Designing a minibinder against a protein adenylyltransferase

This site on a protein adenylyltransferase sets exposed hydrophobic side chains right beside charged ones. A helix presents isoleucine, leucine and two phenylalanines next to arginines and a glutamate, while the flanking loops offer backbone groups that need hydrogen bonds. A binder has to cover the greasy surface without stranding those polar groups away from water.

The target sequence is: MDTVTREAGGECARIIGILRRNKAYLEETYHVGSIGIFGSCRRGEEHEGSDVDILVEFSEVPGIFGFLRLERHLSEILGRSVDLVEKSALKPRIGHRILKEVIYI

The starting design, a 72-residue minibinder with three helices, is: DSAFLKYFYKNIKDKLGHYIRYYMKVLGVPTFDSAFKKLRKEMEENGIYVSDKEYKKMAKEGKKAVKEYMAN

Predicted complex (target, then binder):
């Protein structure tokens, strides 16, 4: 409870809130199994125009059109450009660091 | 729906390596040729049809992009 992301910026907390409110819809419509935030937004280093880095796993893996439709949907509900990454596509070394930093919704 | 297809078509040249990598890494498709065939099939299922000439051009450019991407 005390380790909140609502510090001076508030943007990461806003994004987390939106994702939480939409999680059931994402699970039902896009087969999302897990979803989390990483990268500059997670670390509080975000700059204007930066992508929001989102990590996803699916309960049923979609084709590329389903994946891109999810990416676009996330961008629409966040009002931000989204860089969507599927967990199994992570490179081992970089993926290790991402997985330690990601905050799951 | 038509906005998504317009976005996809606009970005396919710049994103082709990423799309092929998705088929190969996430969906486990073993070769570029098989991944590219699946991409074309999925495009057609979504109403995006390319001529054989354009398909061959995309395949040539895509092989180069994926080779550079996978060589990391």
């Amino acid at each position: 409870m005390d380790t909140v992301t609502r510090e001076a910026g508030g943007e990461c907390a806003r994004i987390i809130g939106i994702l939480r409110r939409n999680k059931a819809y994402l699970e039902e419509t896009y087969h999302v199994g897990s979803i989390g935030i990483f990268g500059s937004c997670r670390r509080g280093e975000e700059h204007e125009g930066s992508d929001v880095d989102i990590l996803v796993e699916f309960s049923e893996v979609p084709g590329i059109f389903g994946f891109l439709r999810l990416e676009r949907h996330l961008s629409e509900i966040l009002g931000r450009s989204v860089d969507l990454v599927e967990k199994s596509a992570l490179k081992p070394r970089i993926g290790h660091r991402i997985l330690k930093e990601v905050i799951y919704i | 729906d038509s906005a998504f297809l317009k976005y996809f078509y606009k970005n396919i040249k710049d994103k082709l390596g990423h799309y092929i990598r998705y088929y190969m890494k996430v969906l486990g498709v073993p070769t570029f040729d098989s991944a590219f065939k699946k991409l074309r099939k999925e495009m057609e299922e979504n109403g995006i049809y390319v001529s054989d000439k354009e398909y061959k051009k995309m395949a040539k450019e895509g092989k180069k992009a994926v080779k550079e991407y996978m060589a990391n």

All structures and effects on binding described here come from a predictive model, not from experiments at the bench. Each variant is made from the parent sequence, meaning the best design so far, and is judged against it. Substitutions are always in the binder, and they carry forward only when a variant becomes the new parent.

Arg21→Tyr, in the first helix, replaces an arginine that hydrogen bonds to the backbone of target Ala89. The substitution is predicted to strengthen binding greatly, and this variant becomes the parent sequence. The tyrosine rests against Ala89, while elsewhere binder Tyr7 meets target Arg72 and binder Lys15 forms salt bridges with target Glu71 and Asp83. A broad ring may suit this loop better than a flexible cation, helping the whole helix settle.

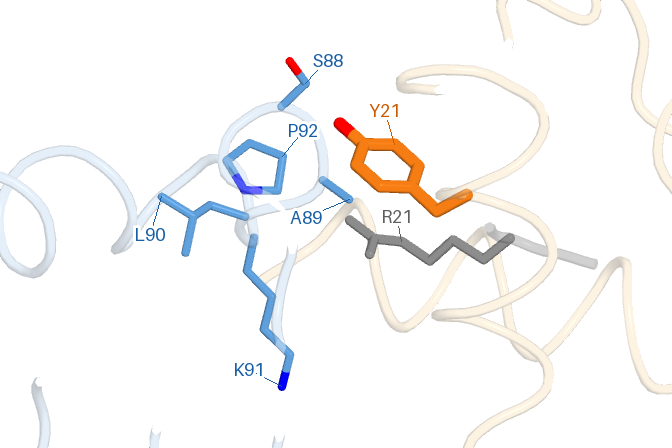
Arg21→Tyr beside the target loop from Ser88 to Pro92, with the old side chain in gray, the new one in orange and target residues in blue. Dashes in these pictures mark polar contacts in a single prediction; a bond that most other predictions lack is treated as absent in the text.

Met43→Leu changes a second-helix residue that lies against target Phe65. Binding is predicted to weaken. Leucine still touches Phe65, so the contacts offer no clear explanation, though a branched side chain may adapt less easily to the ring.

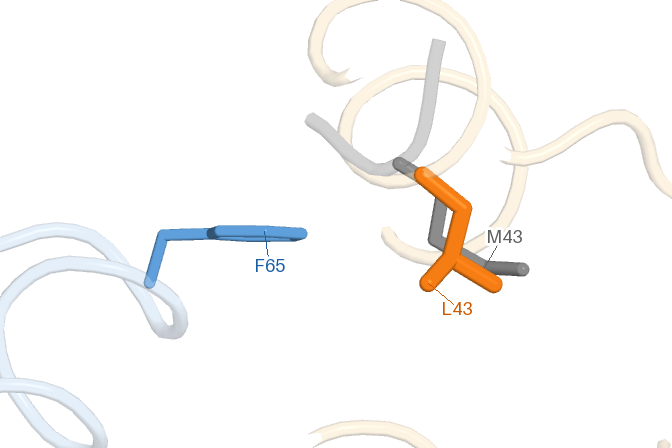
Met43→Leu next to target Phe65.

Leu39→Ile alters a residue one turn away that only grazes target Ile64. This variant is predicted to weaken binding sharply. Isoleucine makes no lasting target contact, and binder Tyr22 loses its packing on Ile64, although binder Tyr23 gains a hydrogen bond to that residue's backbone. Branching so close to the main chain probably disturbs how the helices sit around Ile64.

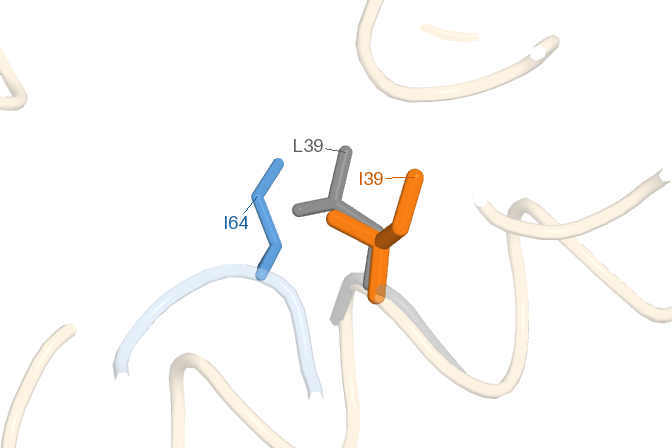
Leu39→Ile shown with target Ile64.

Ser2→Ala falls near the amino terminus, where the serine has no consistent partner on the target. Predicted binding is essentially unchanged, and the parent stays. Alanine also finds no partner, and a new salt bridge from binder Asp1 to target Arg72 brings no evident benefit, perhaps because a helix end is mobile and well solvated.

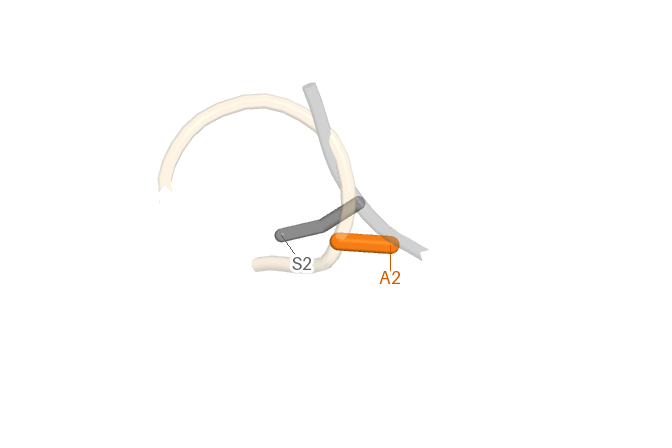
Ser2→Ala, with no target residue near enough to draw.

Met43→Gln returns to the methionine beside target Phe65. The prediction leaves binding about where it was, so methionine is retained. Glutamine keeps the contact with the ring. Since this polar chain of similar length is tolerated where leucine is not, shape and flexibility seem to count for more here than hydrophobicity.

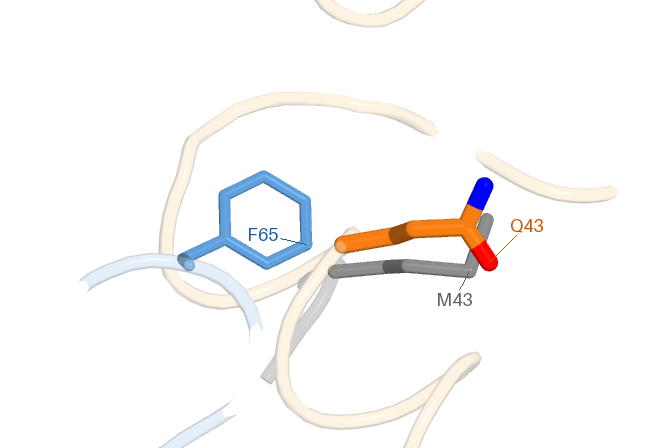
Met43→Gln beside the ring of target Phe65.

Asn46→Leu replaces a second-helix amide that both touches target Phe65 and hydrogen bonds to target Arg69. A large weakening of binding is predicted. Leucine keeps the packing but cannot make the hydrogen bond. Binder Glu42 also loses its hold on target Gly63 and the Ile64 backbone, and binder Leu27 leaves target Val61, which suggests that the asparagine helps keep this region in register.

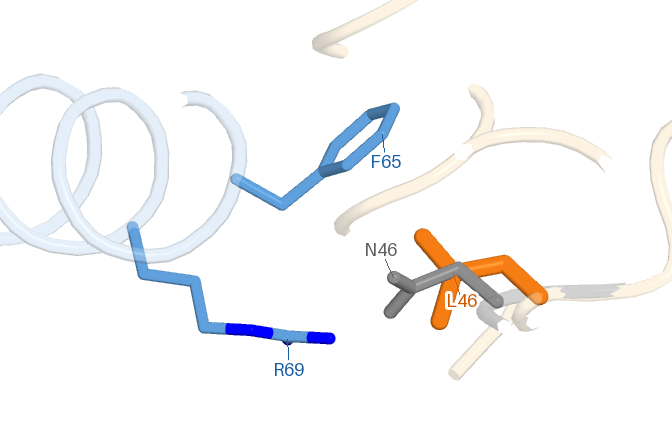
Asn46→Leu with target Phe65 and Arg69.

Tyr19→Phe and Tyr21→Arg are made together, the first at a ring lying on target Ile64 and Leu68, the second at the ring on Ala89. The pair is predicted to weaken binding greatly. Phe19 keeps both hydrophobic contacts, but Arg21 finds no stable partner, and the bridge from binder Lys15 to target Asp83 disappears. Undoing the earlier gain at position 21 is the likely cause, though the missing hydroxyl at 19 may contribute.

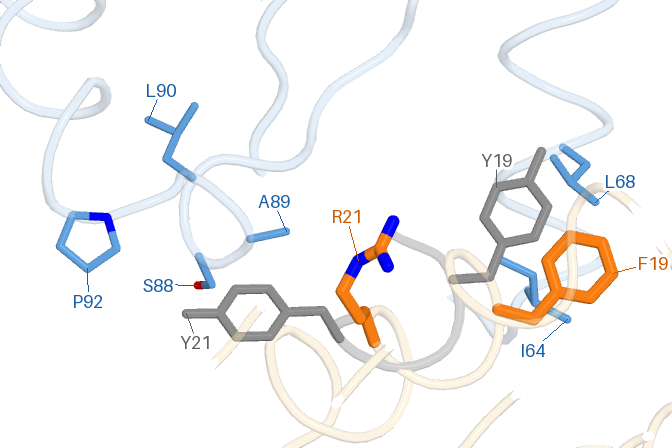
Tyr19→Phe and Tyr21→Arg with target Ile64, Leu68 and the loop around Ala89.

Ala3→Gln comes with Tyr22→Leu, both in the first helix. Ala3 just brushes target Arg72, whereas Tyr22 hydrogen bonds to the backbone of target Pro62 and contacts Ile64, Phe67 and Glu86. Binding is predicted to weaken severely. Gln3 remains marginal, and Leu22 retains only the Glu86 contact. The loss of both ring and hydroxyl is the plausible reason, although the two substitutions are not separated.

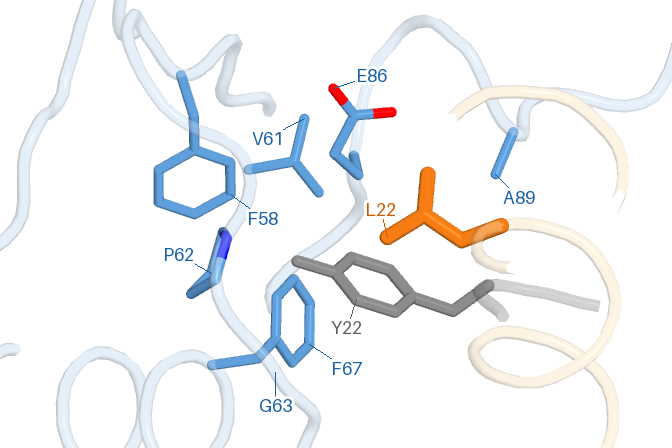
Tyr22→Leu among target residues including Pro62, Phe67 and Glu86.

Phe4→Gln and Phe8→Glu remove two aromatics early in the first helix. Both lie on target Phe65 and Leu68, and Phe4 also reaches target Arg69. This variant is predicted to strengthen binding and becomes the parent sequence. Gln4 only skims the surface, but Glu8 preserves the packing on Phe65 and Leu68 and adds a salt bridge to Arg69. Binder Ile12 now meets target Ile64 and Phe65, and binder Asn11 hydrogen bonds to target Glu71. Glutamate may suit this border by offering methylenes to the hydrophobic patch and a carboxylate to the arginine, but the gain belongs to the pair.

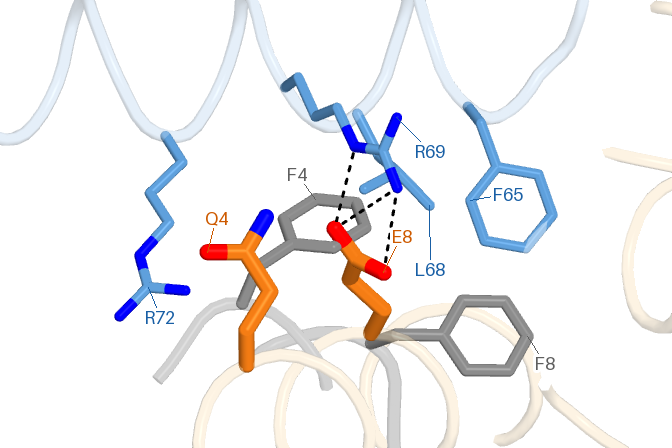
Phe4→Gln and Phe8→Glu facing target Phe65, Leu68, Arg69 and Arg72.

Phe36→Met is combined with Asn72→Gln. Phe36, in the second helix, has no regular target contact, while the binder's terminal Asn72 leans on target Lys91 and makes backbone-to-backbone hydrogen bonds with Arg93 and Ile94. Together the substitutions are predicted to strengthen binding, and both enter the parent sequence. Gln72 keeps those interactions and adds a hydrogen bond to Lys91, possibly through its longer reach. Met36 stays out of the interface, though it could matter through the binder's internal packing.

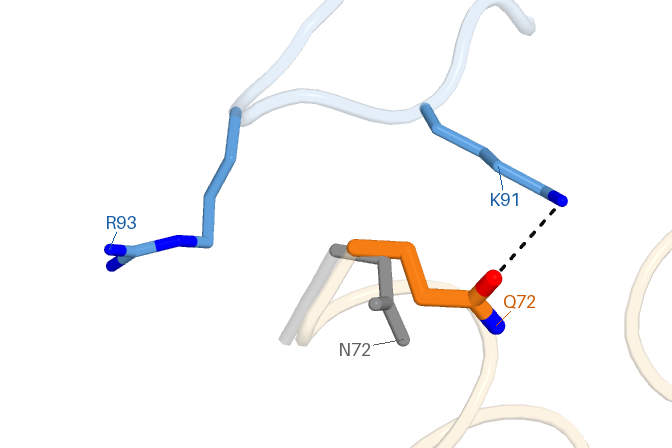
Asn72→Gln near target Lys91 and Arg93.

His18→Met changes a first-helix residue resting on target Phe67. No appreciable change in binding is predicted, and histidine stays. Methionine covers the same ring, suggesting that this contact does not depend on the imidazole.

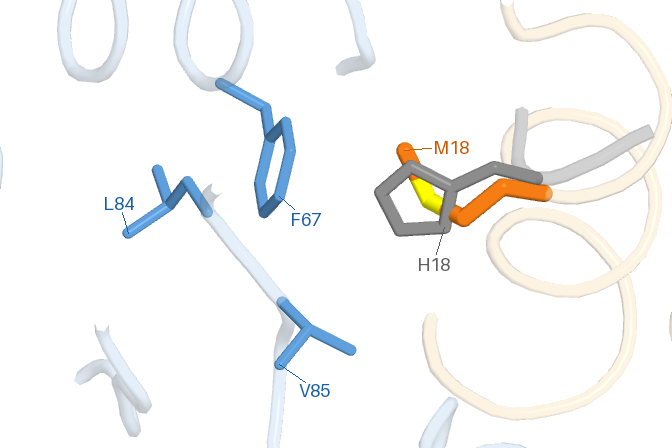
His18→Met with target Phe67, Leu84 and Val85.

Gln4→Glu accompanies Tyr22→Gln. Gln4 lightly touches target Arg69, and Tyr22 still bonds to the target's Pro62 backbone while contacting Ile64, Phe67 and Glu86. The combination is predicted to weaken binding markedly. Glu4 gains a salt bridge to target Arg72. Gln22 touches target Phe67 and Ala89 and hydrogen bonds to the backbone of Leu84 and Glu86, but gives up Pro62 and Ile64. Both variants lacking Tyr22 thus fare badly, and new polar contacts apparently do not compensate for it.

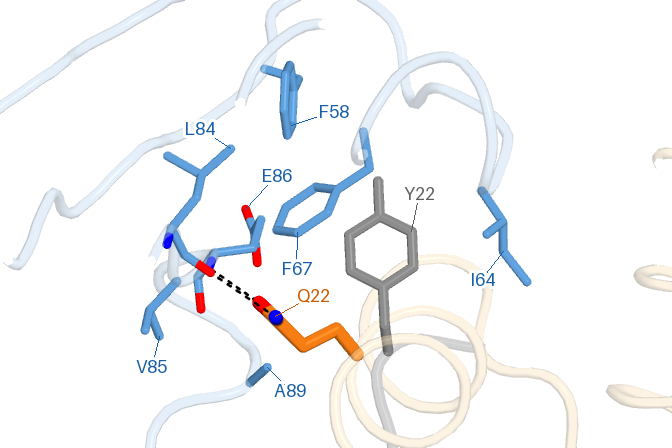
Tyr22→Gln amid target residues including Ile64, Phe67, Leu84, Glu86 and Ala89.

Asn11→Glu and Leu27→Ile alter the first-helix residues that respectively hydrogen bond to target Glu71 and sit against target Val61. Here the prediction is for weaker binding. Glu11 puts a negative charge close to Glu71, and Ile27 makes only glancing contact with target Val61, Pro62 and Gly63. Repulsion, looser packing or both could be responsible.

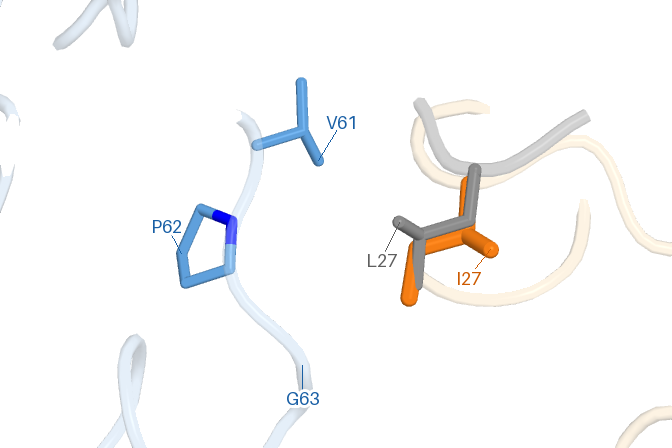
Leu27→Ile alongside target Val61, Pro62 and Gly63.

Asn11→Leu is paired with Tyr19→Pro, changing that same partner of target Glu71 and a ring that now lies on target Ile64 and Phe67. This is predicted to weaken binding greatly. Leu11 has no persistent contact, Pro19 touches only Ile64, and binder Lys15 loses its salt bridge to Glu71. Proline lacks a backbone amide hydrogen and may distort the helix, compounding the loss of polar contacts.

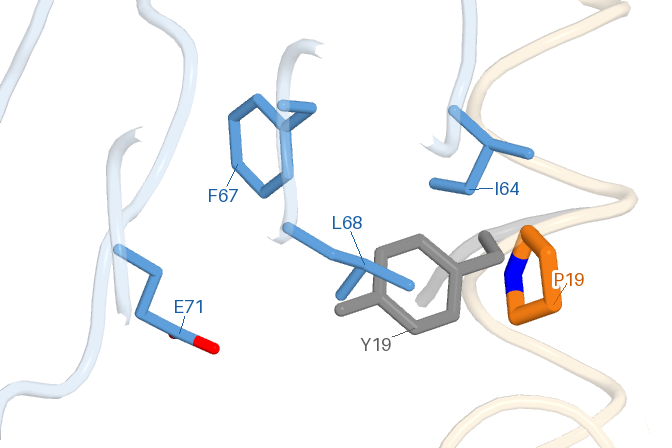
Tyr19→Pro opposite target Ile64, Phe67, Leu68 and Glu71.

Val26→Met and Met43→Phe enlarge two side chains. Val26, in the first helix, nestles among target Val61, Glu86, Ser88 and Ala89, and Met43 lies on target Phe65. Binding is predicted to weaken sharply. Met26 loses Ala89 and Phe43 keeps Phe65, while binder Tyr22 and Leu39 both come off target Ile64. Extra bulk at either position may wedge the surfaces apart.

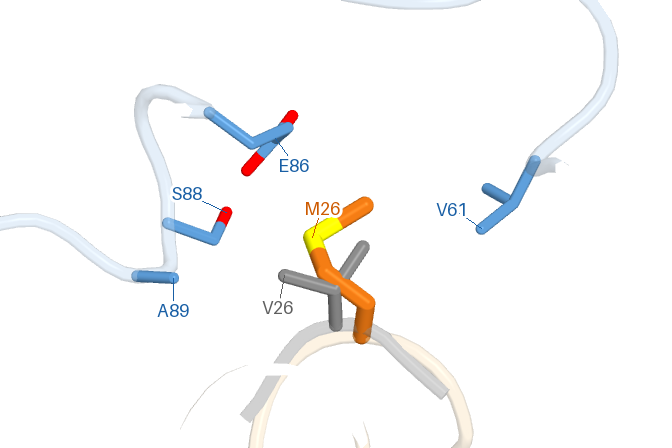
Val26→Met among target Val61, Glu86, Ser88 and Ala89.

Lys25→Thr comes with Tyr69→Glu. Lys25 scarcely reaches target Ser88, whereas Tyr69, in the binder's third helix, hydrogen bonds to the backbone of target Ala89 and lies along Lys91. The pair is predicted to weaken binding. Thr25 grazes Ala89, and Glu69 has only a backbone hydrogen bond to Lys91. Binder Gln72 also loses its bonds to target Lys91 and Arg93, so the tyrosine may help position the binder's tail.

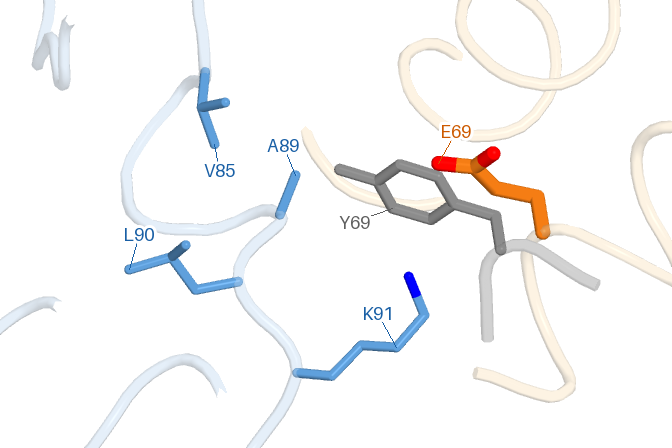
Tyr69→Glu with target Val85, Ala89, Leu90 and Lys91.

Glu8→Asp and Leu39→Phe change the glutamate that spans target Phe65, Leu68 and Arg69 and the leucine that now sits against target Ile64. A weakening of binding is predicted. Asp8 keeps the hydrophobic contacts but loses the salt bridge, presumably because it is too short, and Phe39 no longer engages the target. Either loss could account for the result.

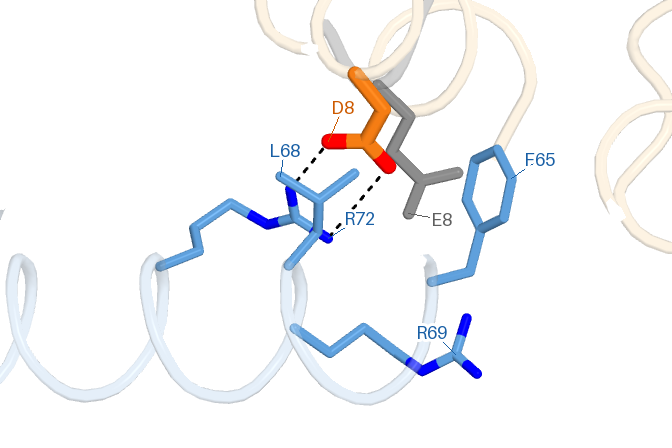
Glu8→Asp facing target Phe65, Leu68, Arg69 and Arg72.

The best design overall carries Phe4→Gln, Phe8→Glu, Arg21→Tyr, Phe36→Met and Asn72→Gln. It is predicted to bind far more strongly than the starting design, and its interface is modelled with confidence.

Its sequence is: DSAQLKYEYKNIKDKLGHYIYYYMKVLGVPTFDSAMKKLRKEMEENGIYVSDKEYKKMAKEGKKAVKEYMAQ

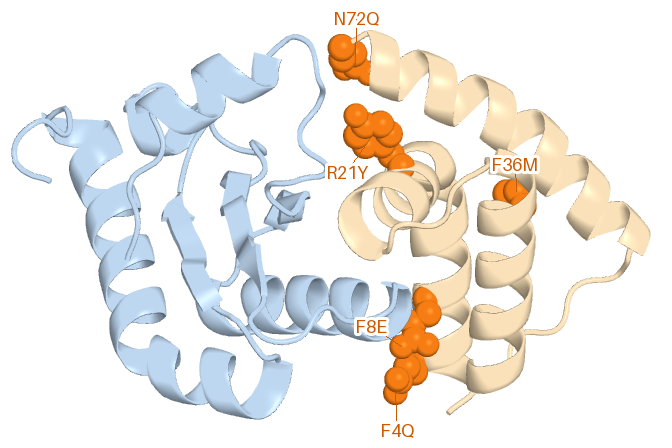
The whole final complex, with the target in pale blue, the binder in pale orange and the side chains that differ from the start as orange spheres.

The predictions favor a binder that covers target Ile64, Phe65, Phe67 and Leu68 closely and gives the surrounding polar groups matching partners. Binder Ile12, Tyr19, Tyr22 and Leu39 supply much of that cover, with Tyr22 apparently valuable for both its ring and its hydrogen bond to the target backbone. The clearest single gain is a tyrosine at binder position 21, against the target's Ala89 loop. Around the rim, the favored arrangement has binder Glu8 and Asn46 engaging target Arg69, binder Asn11 and Lys15 engaging target Glu71, and binder Tyr69 and Gln72 meeting target Lys91.

Binder positions 2 and 18 show some latitude, and position 43 accepts a long, flexible methionine or glutamine. The predictions argue directly against isoleucine at 39 and leucine at 43 or 46. With less certainty, because these substitutions come in pairs, they also argue against replacing Tyr22 or Tyr69, shortening Glu8, adding bulk at 26, 39 or 43, putting proline in the first helix, or placing an acid beside target Glu71.